Redesigning a minibinder against MoaB

Our target was the molybdenum cofactor biosynthesis protein MoaB from a Thermoprotei archaeon: MSKMHEHETHTVKPVLFGIIITSDKVFEGKRIDTLTSLIEGKILEKGHKVIYKTIVPNNESLLMKALKKACRKGCHTVLITGGTGLSPRDISVDTLEKVAYRRIPGFGELFRYLTFLKHGSLAWLSRASAYVVSINNKTCLVFVMPGSIDAVQLALDQVILPEISHAVGELLRK

We started from this 77-residue minibinder: DESKAKLKIAKAQAKELEKLLKEVEKKGKLTTEIKKLAEQIKMIFDNFDDDDPVDEKVFKRFQNLLKQLKKIIKKAQ

Co-folded model of the target and the binder:
Amino acid sequence: MSKMHEHETHTVKPVLFGIIITSDKVFEGKRIDTLTSLIEGKILEKGHKVIYKTIVPNNESLLMKALKKACRKGCHTVLITGGTGLSPRDISVDTLEKVAYRRIPGFGELFRYLTFLKHGSLAWLSRASAYVVSINNKTCLVFVMPGSIDAVQLALDQVILPEISHAVGELLRK
Amino acid sequence: DESKAKLKIAKAQAKELEKLLKEVEKKGKLTTEIKKLAEQIKMIFDNFDDDDPVDEKVFKRFQNLLKQLKKIIKKAQ
């Protein structure tokens, strides 16, 4: 018994993902969504599953509705793309700030650090952030990132996916 | 109420879309453009929830995208 506890790790695999694409142009049909398939491919490659995916415009009520649905479907983690800039229309971070149970500052710090190494000072213009959300006694991790292919690849490949099994395991530990 | 009626219409249209896409695929006319637009329509449909009122902007967008897809399919035949 004690030897098994010495080797015990708190990991979850597969992690169940939700994907929310926040974009007026994609929602309106003026742009083709190329991010969902990219994200799904990376999630599946790491042995995880996507169980919810949707598109919303830059609207707090619709974003919250989608987030609630993702949590009710059993997602451990929800990836929200778009709405992280400085424009008044960028509402994703502001929406999560109103409802988050807990903020995870390290994601945004690391994302901006890595963005700085690649792109320089443009990094501070992104409000990319992560949170713990509790809805109907279900908790999930929520990551909000810019809606560019480059930003999504950086966030998923270098920050989120390497640690997500461990992070979800820690989230569910009582 | 009016919201429940719209949800029922959207569900029926999503089911009709699946049948249409299978027919287009059988005829060898399922282009990349048709596939991608159909997937976007399905993702928008997943915004609807039995437990919440149907958002009018989402419903109108769903209807408009379906019309666009049907036009594209018609041109491909």

The site centered on a target strand carrying K53, T54 and I55, flanked by hydrophobic F27, I32 and L62 and by basic K65, K69 and R72. The binder met it with its second helix, the following loop and its third helix. Every structure and outcome I describe came from computation, and none was measured.

Step 1. We began with F48Q, at a binder loop residue whose backbone hydrogen-bonded to target K69. With this substitution, the binder was predicted to bind less tightly, so the starting design stayed the running best. No reliable pose emerged. A backbone bond needs no particular side chain, so the contacts left the loss unexplained.

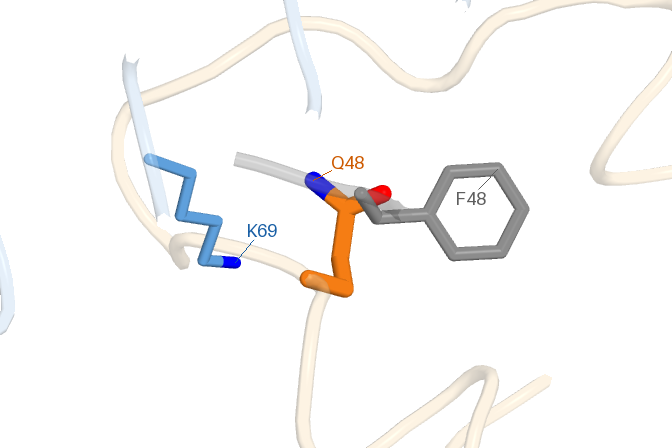
F48Q beside target K69, with the old side chain gray, the new one orange and the target blue. These views use one predicted model apiece and draw its polar contacts as dashes; the description keeps to bonds found in a majority of the models.

Step 2. Next came D46T and D51E together. The backbone of D46, in helix 2, bonded to target K69, while D51, in the loop, only grazed target R72. There was reason to expect stronger binding, and both were carried forward. T46 kept that bond and added hydrogen bonds to target T54 and the K53 backbone, while E51 formed a salt bridge with R72. Binder N47 also gained a bond to T54, and binder D49 a salt bridge to K69. Threonine's hydroxyl or glutamate's longer reach could have helped; neither was tested alone.

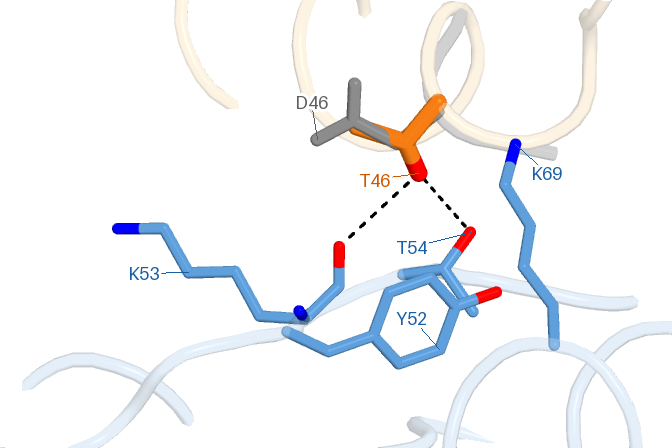
D46T with target Y52, K53, T54 and K69.

Step 3. E39G and M43A shortened two side chains on helix 2. E39 had formed a salt bridge with target K53, and M43 had lain across target T36, K53, T54 and I55. My read of the prediction was a probable loss in affinity, and the pair was dropped. G39 made no lasting contact, and A43 retained only T54 and I55. Either the missing charge pair or the thinner packing might have been responsible.

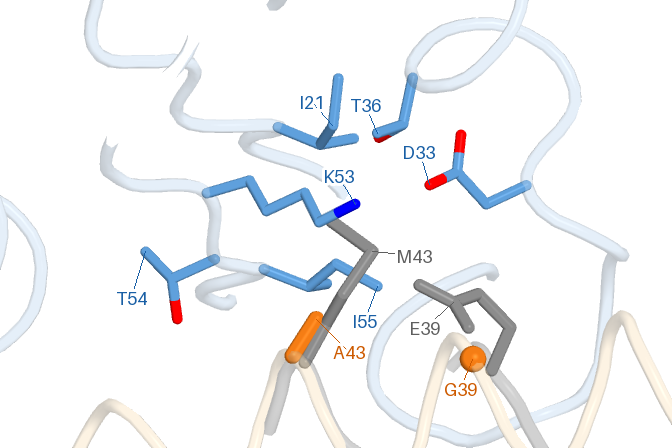
E39G and M43A with target residues including T36, K53, T54 and I55.

Step 4. E39F put an aromatic ring in place of the glutamate that paired with target K53. With it, the modelled binder appeared to bind far less tightly. F39 rested against target T36, and the salt bridge was gone. Glycine had lost that bridge too in a milder setback, so I suspected that hydrophobic bulk carried an extra cost here.

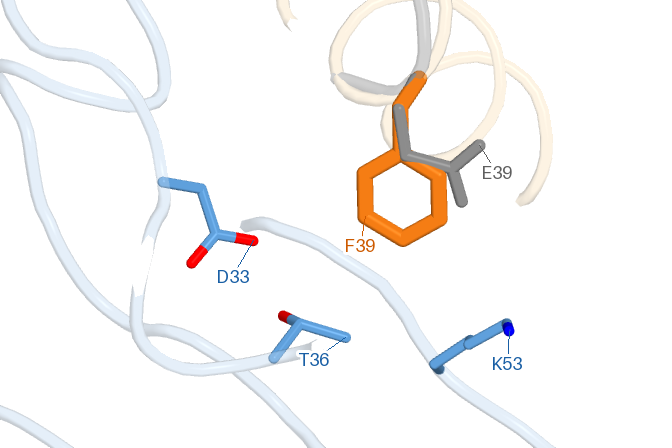
E39F with target D33, T36 and K53.

Step 5. E39I changed the same salt-bridging residue, alongside V58L in helix 3, where valine touched target L62. There was reason to expect much weaker binding. The complex could not be modelled with confidence. Another bulky hydrophobe at binder position 39 was a plausible cause, though I could not separate it from the leucine.

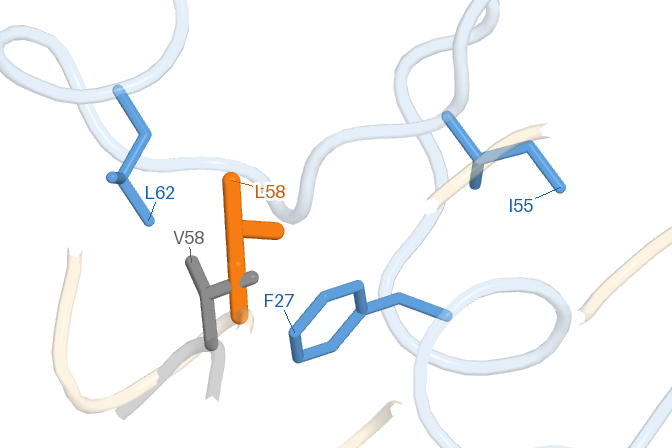
V58L with target F27, I55 and L62.

Step 6. I44H replaced a helix 2 isoleucine nestled against target F27 and I55. I read the computed result as a likely drop in affinity. H44 still touched F27 and hydrogen-bonded to its backbone, but let go of I55. Apparently a polar bond did not make up for hydrophobic packing against both residues.

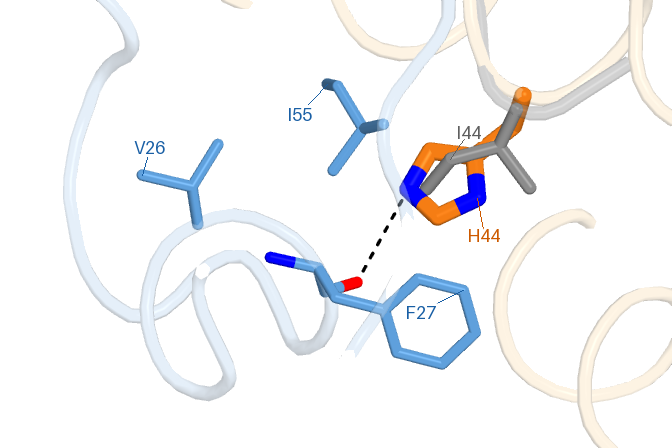
I44H with target V26, F27 and I55.

Step 7. M43S returned to the methionine spanning target T36 and the strand from K53 to I55. With serine there, predicted binding was far weaker. No dependable pose was found. Serine probably sacrificed the broad packing, and its polarity may explain why it fared worse than the design containing alanine.

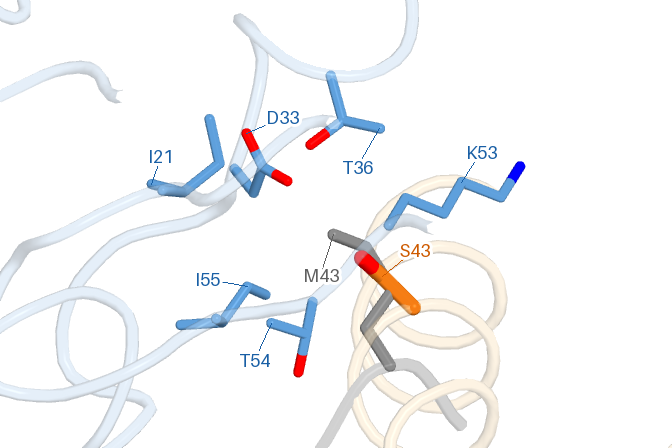
M43S with target residues including I21, T36, T54 and I55.

Step 8. L37F enlarged a helix 2 leucine that had no consistent contact with the target. There was reason to expect much stronger binding, and this became the running best. F37 settled against target G29 and I32. The larger ring likely reached a loop surface that leucine could not, extending the hydrophobic interface.

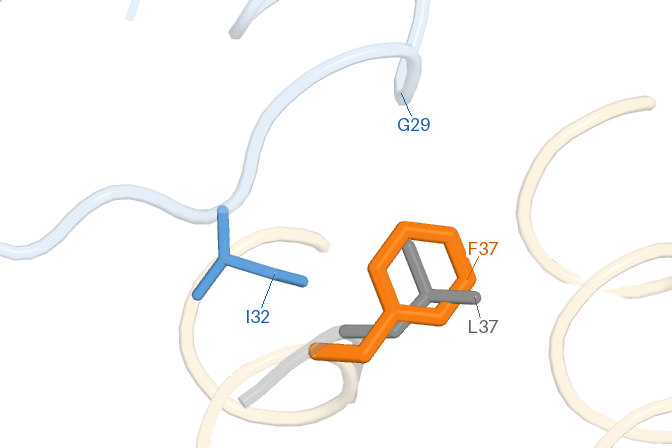
L37F with target G29 and I32.

Step 9. N47F replaced a helix 2 asparagine that hydrogen-bonded to target T54 and the I55 backbone. My read was a probable loss in predicted affinity. F47 lay against target L62, K65, A66 and K69, and its backbone bonded to K69. Binder D52 gained a salt bridge to that lysine, while binder T46 lost its bond to it. The hydrogen bonds to the strand seemed to have been worth more than the new packing.

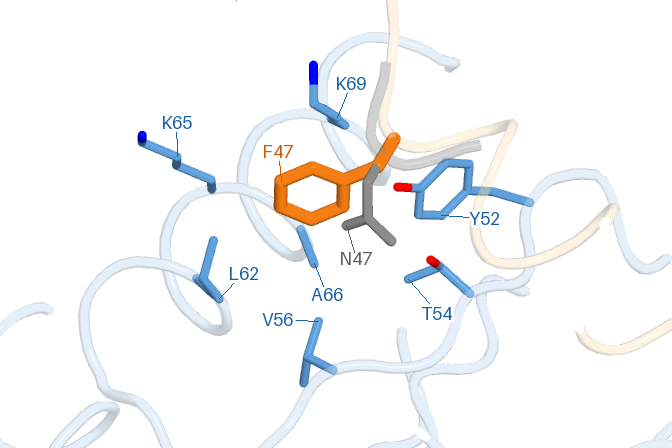
N47F with target residues including T54, L62, K65, A66 and K69.

Step 10. K19R exchanged one positive residue for another in helix 1, where lysine had no stable target partner. With arginine, the modelled binder appeared to bind about as tightly, and the running best kept its lysine. R19 found no partner either, presumably because it sat away from the interface.

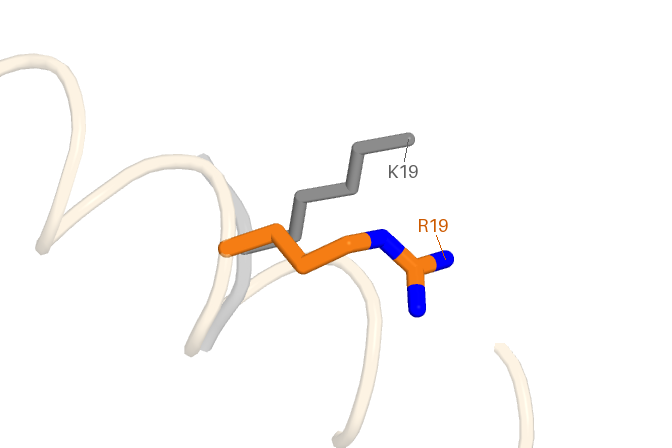
K19R, with no target residue near enough to draw.

Step 11. N47Y came together with F48Q. N47 bonded to target T54 and I55, while F48 by now only brushed target K69. There was reason to expect weaker binding. Y47 contacted target T54, L62, K65 and A66 and made hydrogen bonds through its backbone, as Q48 did to K69. Binder D49 lost its bridge to K69. As with phenylalanine, giving up asparagine's side-chain bonds may have hurt, but F48Q had also been unfavorable alone.

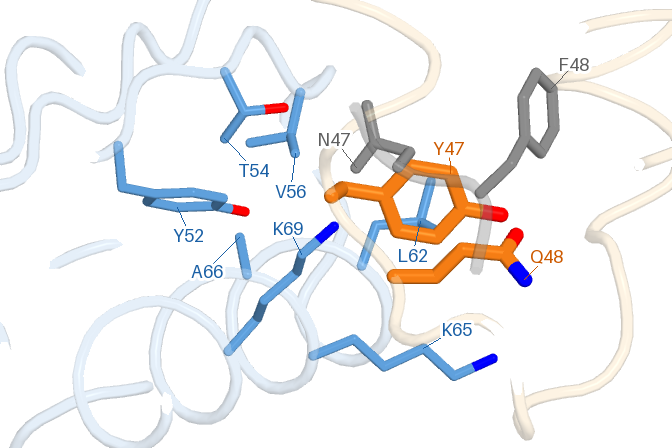
N47Y and F48Q with target residues including T54, L62, K65, A66 and K69.

Step 12. I44R placed a charge where isoleucine met target F27 and I55. I read the prediction as a probable large loss in affinity. No trustworthy pose remained to inspect. Taken with histidine, this suggested that the hydrophobic patch disfavored polar side chains, especially a long, charged one.

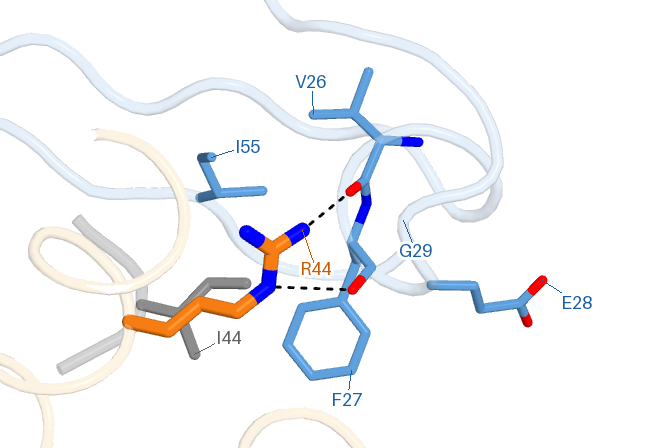
I44R with target V26, F27, E28, G29 and I55.

Step 13. R61N shortened a helix 3 arginine that leaned on target F27 and E28 and bonded to the E28 backbone. With asparagine, the binder was predicted to bind more tightly, and the substitution joined the running best. N61 touched F27 and hydrogen-bonded to its backbone. The shorter, neutral side chain may have fitted better, but contacts alone did not explain the gain, since binder D49 and Q68 lost links to target K69 and G29, respectively.

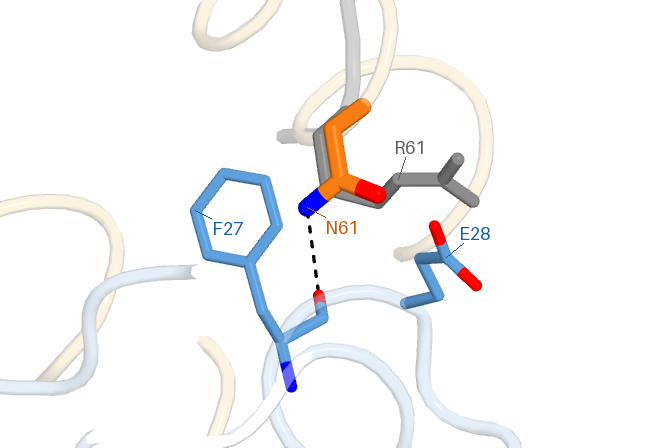
R61N with target F27 and E28.

Step 14. Q40H altered a helix 2 glutamine that hydrogen-bonded to the target backbone at V26, R31 and D33 and also contacted I32 and I55. There was reason to expect far weaker binding. Of those bonds, H40 kept only the one to V26, and binder K36 and F37 lost their hold on the target loop. A rigid ring probably could not reproduce the geometry of glutamine's amide, which both donates and accepts hydrogen bonds.

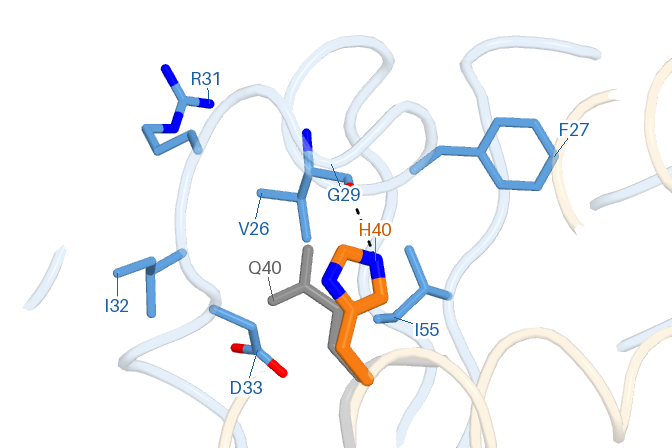
Q40H with target residues including V26, R31, I32, D33 and I55.

Step 15. D52E lengthened a loop aspartate that scarcely reached target K65. My read was probably no real difference in predicted affinity, and the running best stood. E52 also just skimmed K65, so the added length apparently bought nothing.

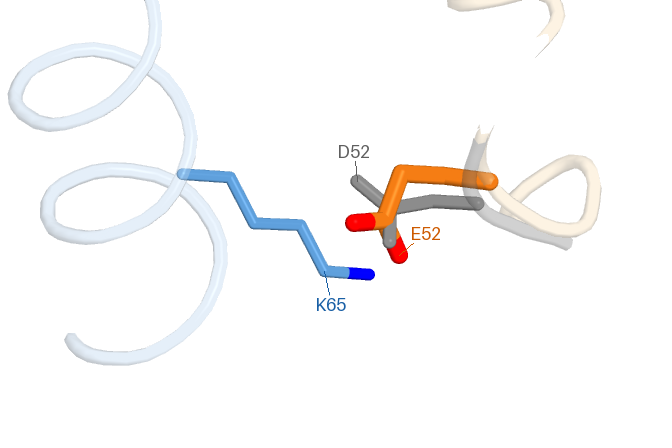
D52E with target K65.

The best design overall carried L37F, D46T, D51E and R61N, and was predicted to bind far better than the start, with a confidently modelled interface: DESKAKLKIAKAQAKELEKLLKEVEKKGKLTTEIKKFAEQIKMIFTNFDDEDPVDEKVFKNFQNLLKQLKKIIKKAQ

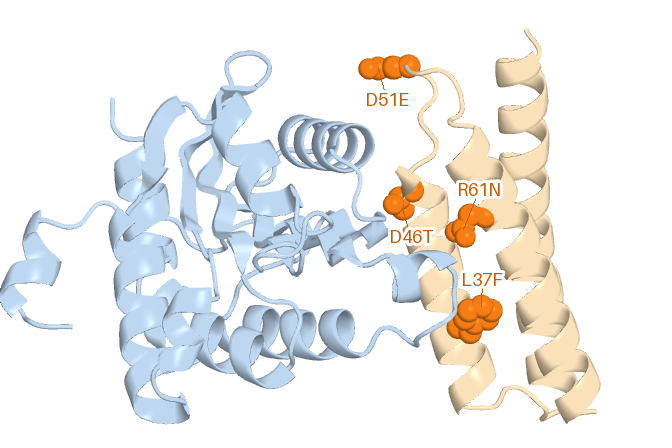
The final complex, with the target pale blue, the binder pale orange and the changed side chains as orange spheres.

So what did this target want? The predictions favored an interface carried by binder helix 2. For packing, they favored an aromatic ring at 37 against the target loop, a long nonpolar methionine at 43 across the strand, and a hydrophobic isoleucine at 44 against target F27 and I55. For polar contacts, they favored an acid at 39 facing target K53, and amides at 40, 47 and, on helix 3, 61, each bonding to target backbone. Threonine at 46 and glutamate at 51 were favored as a pair, though only T46 remained among the final contacts.

The predictions argued against bulky hydrophobes at binder position 39, histidine at 40, small residues at 43, polar or charged ones at 44, aromatics at 47 and glutamine at 48. A new ring was favored where it reached unused surface, and disfavored where it displaced a well-matched side chain.